Substitutions in a nanobody designed against Arabidopsis MIRO3

The target is Mitochondrial Rho GTPase 3 (MIRO3) from Arabidopsis thaliana.

Target sequence: RKVVQCFVFGPKNAGKSALLNQFIGRSYDDDSNNNNGSTDEHYAVNMVKEPGVISDTDKTLVLKEVRIKDDGFMLSKEALAACDVAIFIYDSSDEYSWNRAVDMLAEVATIAKDSGYVFPCLMVAAKTDLDPFPVAIQESTRVTQDIGIDAPIPISSKLGDVSNLFRKILTAAEN

Starting nanobody, numbered sequentially rather than by an antibody scheme: QLQLVESGGGLVQAGGSLRLSCTASGRTYAMGWFRQGPGKEREFVARISYSGGSTYYADSVKGRFTISRDNAKNTLYLQMNSLKSEDTAVYYCAASQSLYYSQHSDYDYWGKGTRVTVSS

The two are predicted to dock like this:
């Protein structure tokens, strides 16, 4: 039975906490979720059915919200050892959010390479029910092509969109 | 192919200031400044992230040099203050076409350099 550790990056207000809440179907303020010992980390754990898998076995997916601080009290090399997939969420209506997510991706990918860790990185375009910032589709397409990753996965406030993201995370982790 | 052209080098007295510029012919991601002093290997000076939100400096220049960029102009800058004779070098602009930017080998494109001479 496989547990998949997915690290969730992205700037403030991009939708990281909302994604974790949707994943478990309830508020982070619930008493059952107060065993998080870290001041800067949030976890969500649930079972996800993997497409094409026969019968009763599900994968356990852990979403770990990670905050990157400015100058070196951020993600350590050792912390990345647990990462199976990294996702970078940005607010598709906010160009600053996009720019910041690209910077976070670059920093995490560089630390991983320098440390010898290999895991897939995915971009997630949140709030797609809002108008995208000017040139958002063109910009995200060009950048993801240039750096050799898939185009951003869109999500909105609709529950169905988020379920597809979780399945894509599991698929990325197996490759 | 992406071209990087440095400018702003010259002769300056110790304690003085100089601002280097590097204009790219197209889109860049992470960028950096390196320098090579007489008889020395090329060394890292400063690097800056895609959006300009993260900057990193060699210890020898920290507090004296400031890296910045203007993506609308495809231009990278290095403001050099409190210059010392040890800062005498050819300064090179470098750009990465990938996300990686911590190592010298991560930079795919290099300028021809601009000479800075700091006199006592």
């Amino acid at each position: 039975r496989k547990v998949v550790q997915c690290f969730v990056f992205g700037p403030k207000n991009a939708g990281k906490s909302a994604l974790l809440n949707q994943f478990i179907g309830r508020s982070y303020d619930d008493d059952s979720n107060n065993n998080n010992g870290s001041t800067d980390e949030h976890y969500a754990v649930n079972m996800v059915k993997e497409p094409g898998v026969i019968s009763d076995t599900d994968k356990t997916l852990v979403l770990k919200e990670v905050r990157i601080k400015d100058d070196g009290f951020m993600l350590s090399k050792e912390a990345l050892a647990a990462c199976d997939v990294a996702i970078f969420i940005y607010d598709s209506s906010d160009e600053y959010s996009w720019n910041r997510a690209v910077d976070m991706l670059a920093e995490v990918a560089t630390i991983a390479k320098d440390s010898g860790y290999v895991f897939p990185c995915l971009m997630v375009a949140a709030k797609t029910d809002l108008d995208p910032f000017p040139v958002a589709i063109q910009e995200s397409t060009r950048v993801t092509q240039d750096i050799g990753i898939d185009a951003p996965i869109p999500i909105s406030s609709k529950l169905g969109d988020v379920s597809n993201l979780f399945r894509k995370i599991l698929t990325a982790a197996e490759n | 192919q992406l071209q990087l052209v440095e400018s702003g080098g010259g002769l300056v007295q110790a304690g003085g200031s100089l601002r280097l510029s590097c204009t790219a012919s197209g889109r860049t991601y992470a960028m950096g400044w390196f320098r090579q002093g007489p008889g020395k290997e090329r060394e890292f000076v400063a690097r800056i992230s895609y959006s300009g939100g993260s900057t990193y400096y060699a210890d020898s220049v920290k507090g004296r040099f400031t890296i910045s960029r203007d993506n609308a102009k495809n231009t990278l800058y290095l403001q050099m203050n409190s210059l010392k004779s040890e800062d005498t070098a050819v300064y090179y602009c470098a750009a990465s076409q990938s996300l990686y930017y911590s190592q010298h080998s991560d930079y795919d494109y290099w300028g021809k350099g601009t000479r800075v001479t700091v006199s006592s």

All complexes described here are computer models, and the outcomes drawn from them are predicted, not measured.

The first variant combines A30L in the binder's CDR1 loop with Y109S at the end of CDR3, and it ranks far lower than its parent, the starting nanobody. Neither original residue touches the target consistently, and the variant cannot be placed reliably, so contacts do not explain the loss. The starting design remains the parent.

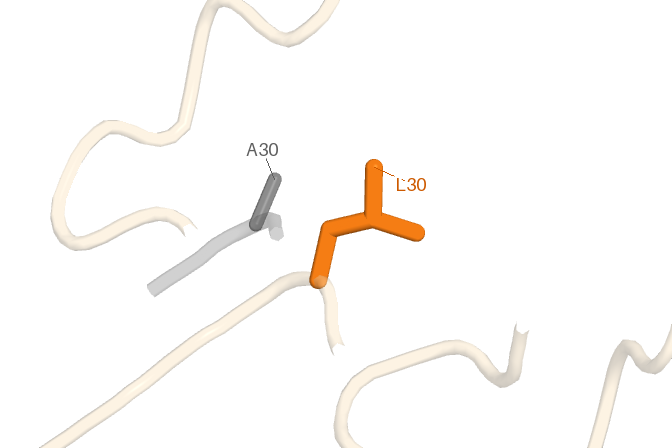
Binder substitution A30L is shown with the old side chain in gray and the new in orange; target residues, blue in other close-ups, are too distant to appear. Here and below, any dashes link polar atoms that lie close in one sampled model; the description keeps to bonds found in a majority of the models.

With L99F, H104P and Y109S, all in CDR3, predicted affinity rises slightly. L99 lies against target L105, A106 and I147. The larger phenylalanine keeps this hydrophobic patch and reaches target V102, although a backbone hydrogen bond to target T110 is lost. Binder Y101 also gains contact with target E107. Positions 104 and 109 make no lasting contact, so broader packing at 99 is a plausible but unisolated cause. Y109S is tolerated here, which points toward A30L in the earlier loss. This variant becomes the parent.

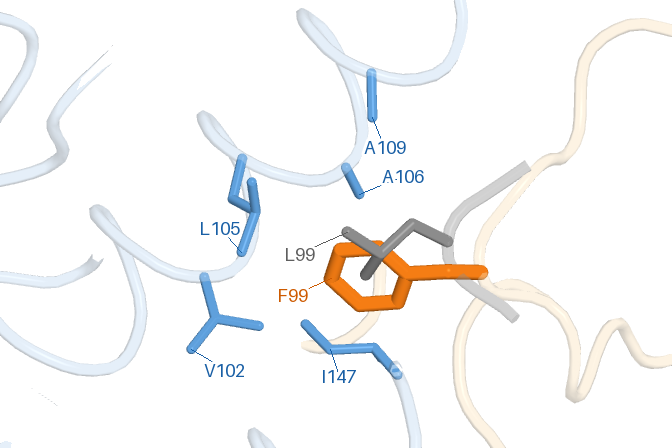
Binder substitution L99F is shown with target V102, L105, A106 and I147.

Pairing Y29R in CDR1 with S51R in CDR2 sends computed binding sharply down. In the parent, Y29 rests on target V143 and hydrogen-bonds to D146, while S51 touches target N99 and hydrogen-bonds to D103. Arginine might seem suited to these aspartates, but no dependable binding mode emerges. Lost ring packing or a poor fit of the long, charged side chains may be responsible. Neither substitution is kept.

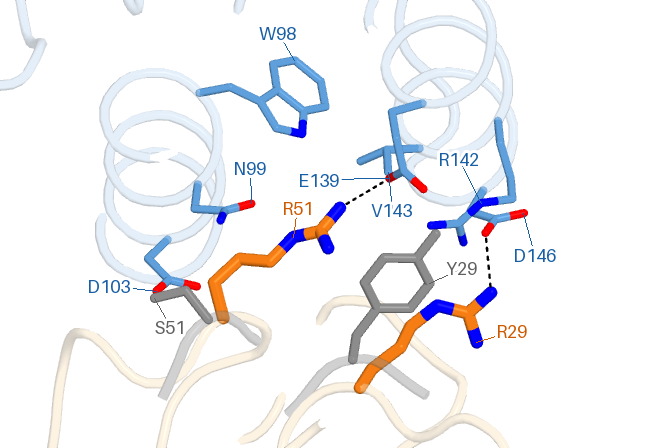
Binder substitutions Y29R and S51R are shown with target N99, D103, V143 and D146.

The variant carrying S51R, G53D and F99L ranks far lower and is discarded. Its placement is too uncertain to interpret new contacts. Binder G53 only grazes target D103, so aspartate there could bring like charges together. Leucine at 99 was already accommodated in the starting design. S51R is common to this loss and the preceding one, which casts suspicion on it without isolating it.

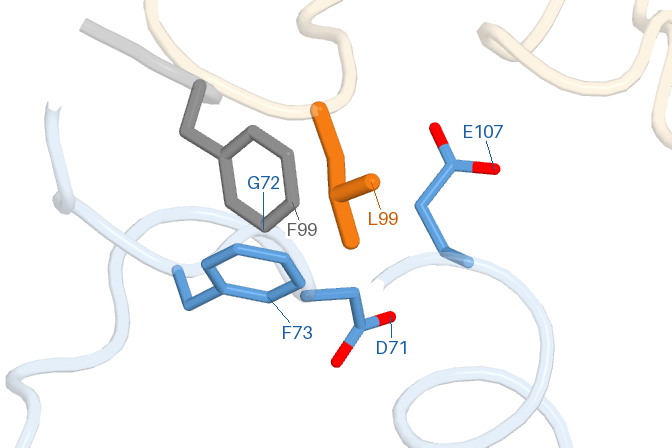
Binder substitution F99L is shown with target D71, G72, F73 and E107, with the parent overlaid on the variant's pose.

When F99W is made alone, predicted affinity falls. Tryptophan meets the same target residues as phenylalanine: V102, L105, A106 and I147. Elsewhere, binder Y50 loses its backbone hydrogen bond to target D103, and binder Y101 leaves target E107. New contacts, including a salt bridge from binder R27 to target D146, do not compensate. The bulky indole probably shifts the neighboring loops, and the parent keeps F99.

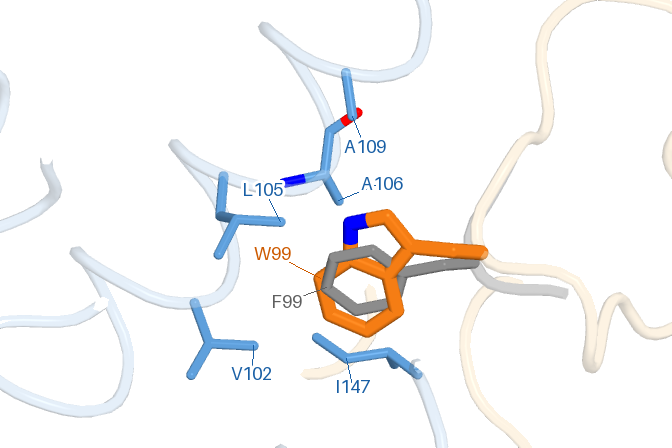
Binder substitution F99W is shown with target V102, L105, A106 and I147.

Y50F and S51Y together, in CDR2, make computed binding go up. Without its hydroxyl, binder residue 50 loses its hydrogen bond to target E139, and it also leaves V102. Y51 takes over both contacts, hydrogen-bonds to target W98, and spreads across W98, N99 and D103. The serine side-chain bond to D103 disappears, but the backbones of binder G52 and G53 now bond to that aspartate, and binder S54 bonds to target E107. Tyrosine seems better placed at 51 than at 50, although the substitutions are not separated. Both enter the parent.

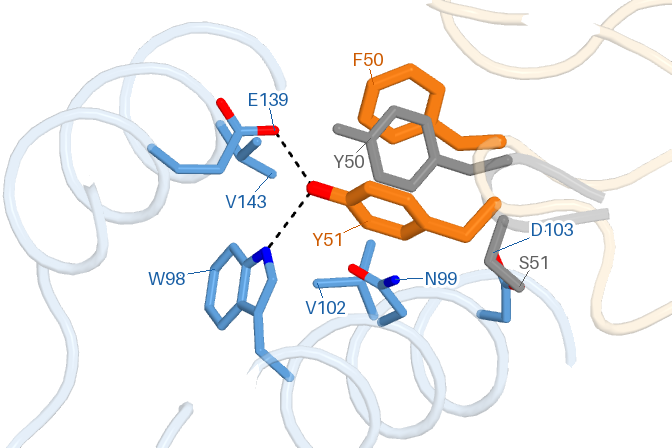
Binder substitutions Y50F and S51Y are shown with target W98, N99, V102, D103 and E139.

A variant with S49N, G52H, Y56G and Y101R ranks far lower and is not retained. In the parent, S49 and the G52 backbone hydrogen-bond to target D103, Y56 bonds to target E107, and Y101 covers target A106 and T110. Disturbing so much of the grip on one helix may explain why no convincing complex forms, but no single substitution can be blamed.

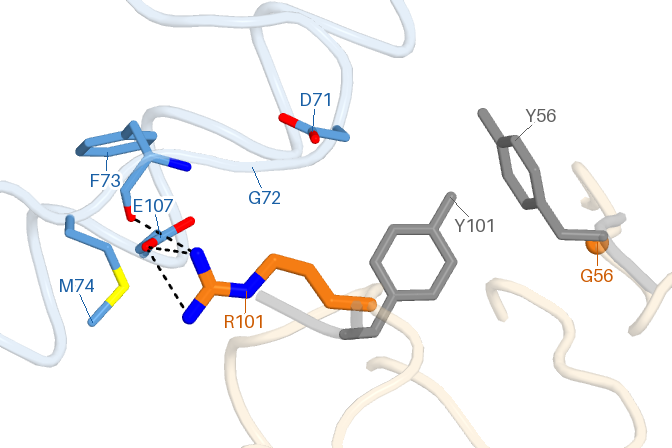
Binder substitutions Y101R and Y56G are shown with target D71, F73, M74 and E107, with the parent overlaid on the variant's pose.

With Y29I, G53H, F99L and Y100V, predicted affinity falls. I29 touches target D146 and I147 but lacks the tyrosine's hydrogen bond to D146 and its packing on V143. Binder R27 switches its salt bridge from target E139 to D146. H53 adds contact with target Y96, N99 and R100, L99 adds target A109, and V100 reaches target T110 as binder Y101 loses it. The extra packing may not offset the changes around position 29, and the parent stands.

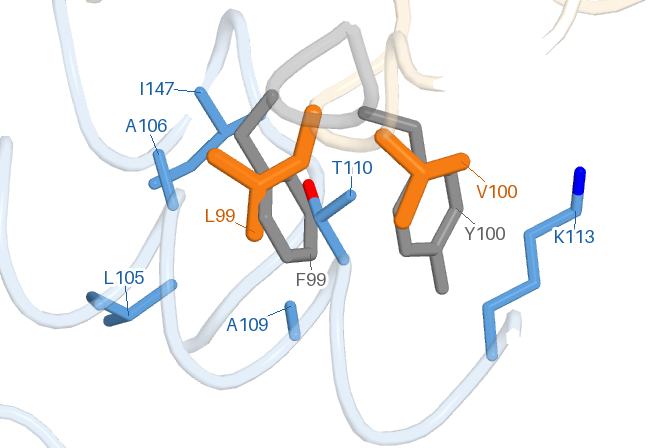
Binder substitutions F99L and Y100V are shown with target L105, A109, T110, K113 and I147.

The combination of G26E, A95R, F99L and Y101W ranks higher and becomes the parent. L99 keeps the hydrophobic patch, adds target A109 and regains the backbone hydrogen bond to T110. W101 covers target A106 and T110 as tyrosine did, while adding hydrogen bonds to both. Binder F50 now also settles against target V102, A106 and I147. Binder positions 26 and 95 have no persistent contact before or after. A closer fit along the helix is the likely benefit, though it cannot be assigned to one substitution.

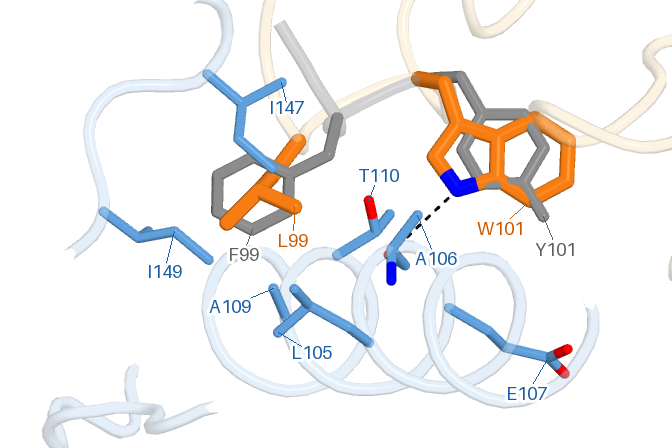
Binder substitutions F99L and Y101W are shown with target L105, A106, A109, T110 and I147.

After S96G and W101Y in CDR3, computed binding goes down. Y101 retains packing on target A106 and T110 but not the hydrogen bonds. Binder F50 loses target A106, and binder Y56 loses its bond to target E107. Residue 96 has no stable target contact in either form, so any effect of glycine is probably indirect, perhaps through a looser loop. The parent is unchanged.

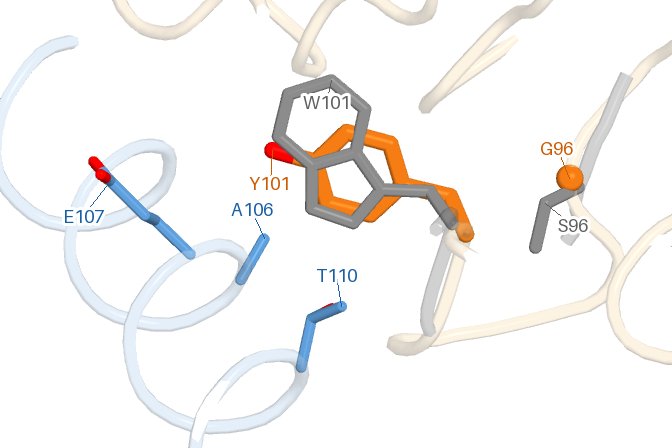
Binder substitutions S96G and W101Y are shown with target A106, E107 and T110.

Y51H, R95A and W101Y leave predicted affinity about the same, and the parent is kept. H51 gives up the bonds to target W98 and E139 but forms one to N99 and stays against D103. Y101 preserves packing and a backbone bond to target T110, while binder residue 95 remains without regular contact. Other polar aromatic rings thus appear acceptable at 51 and 101, and R95 seems dispensable.

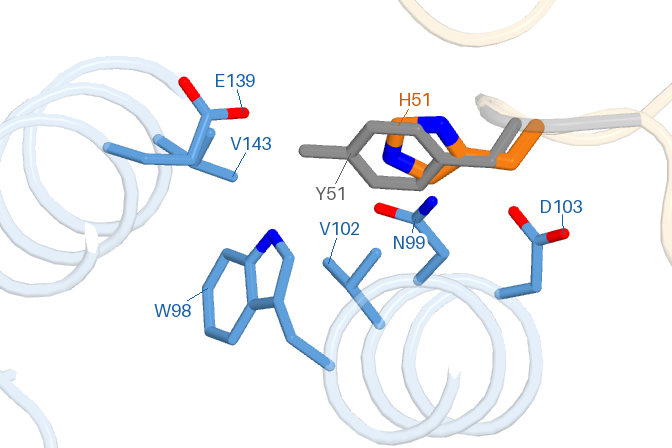
Binder substitution Y51H is shown with target W98, N99, D103 and E139.

A variant with W101Y and S105E ranks about level with the parent and does not replace it. Y101 again holds target A106 and T110 and keeps the backbone bond to T110, while neither residue at binder position 105 engages the target steadily. Tryptophan's additional hydrogen bonds therefore seem to matter little, which implicates S96G in the earlier decline.

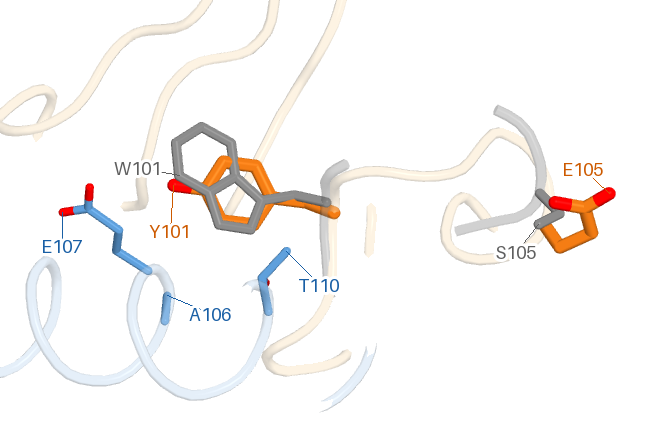
Binder substitutions W101Y and S105E are shown with target A106, E107 and T110.

With S49R alone, in CDR2, predicted affinity falls steeply. The small serine sits against target D103 and hydrogen-bonds to it, whereas the arginine variant finds no well-defined position on the target. There is probably too little room for arginine despite its complementary charge. S49 is retained.

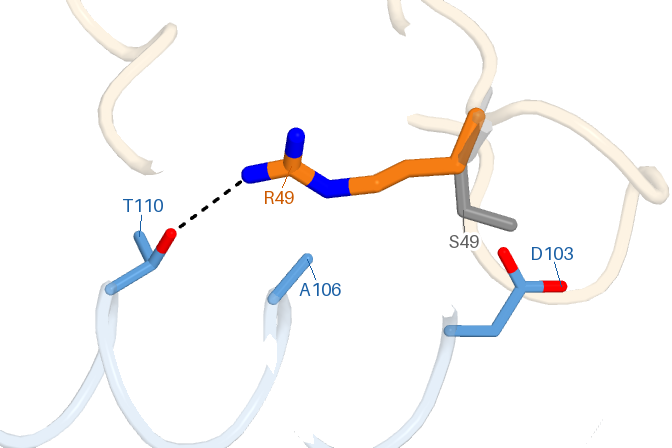
Binder substitution S49R is shown with target D103, A106 and T110.

The single substitution Y51M ranks lower and is not adopted. Methionine still touches target N99, V102 and D103, but loses the packing on W98 and the hydrogen bonds to W98 and E139. Bonds from binder G52 to target D103 and from binder S54 to target E107 also disappear. Given the tolerance for histidine, this site appears to prefer a rigid, hydrogen-bonding ring to a flexible nonpolar chain.

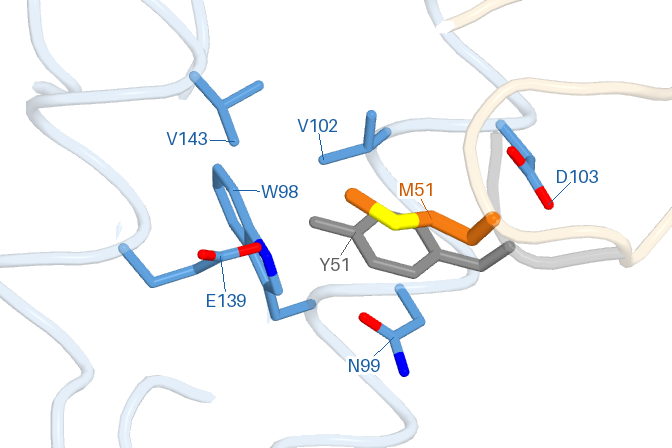
Binder substitution Y51M is shown with target W98, N99, V102, D103 and E139.

The best design carries G26E, Y50F, S51Y, A95R, Y101W, H104P and Y109S. It ranks far higher than the starting nanobody, and its interface is predicted with confidence.

Final sequence: QLQLVESGGGLVQAGGSLRLSCTASERTYAMGWFRQGPGKEREFVARISFYGGSTYYADSVKGRFTISRDNAKNTLYLQMNSLKSEDTAVYYCARSQSLYWSQPSDYDSWGKGTRVTVSS

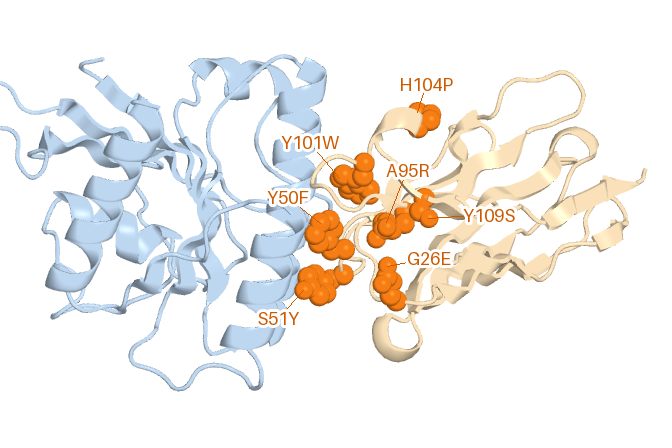
The final complex is shown with the target in pale blue, the binder in pale orange and side chains that differ from the start as orange spheres.

The predictions favor a binder that follows the target helix from W98 to D114 and also covers E139 to I147. In CDR2, they favor a small hydrogen-bonding residue at 49, a hydrophobic ring at 50 and a polar aromatic at 51. The backbone of binder residues 50 to 53 holds target D103, while binder S54 and Y56 bond to target E107. In CDR3, leucine or phenylalanine at 99 suits the patch formed by target L105, A106 and I147, and tryptophan or tyrosine at 101 covers target A106 and T110. At the edges, the best design pairs binder R27, Y29, S102 and D106 with target E139, D146, D114 and K113, respectively.

The predictions disfavor arginine at binder position 49, methionine at 51 and tryptophan at 99. Less directly, they argue against S51R, A30L, S96G and replacing Y29. Around target D103, well-fitted neutral hydrogen-bonding groups are favored over added positive charge.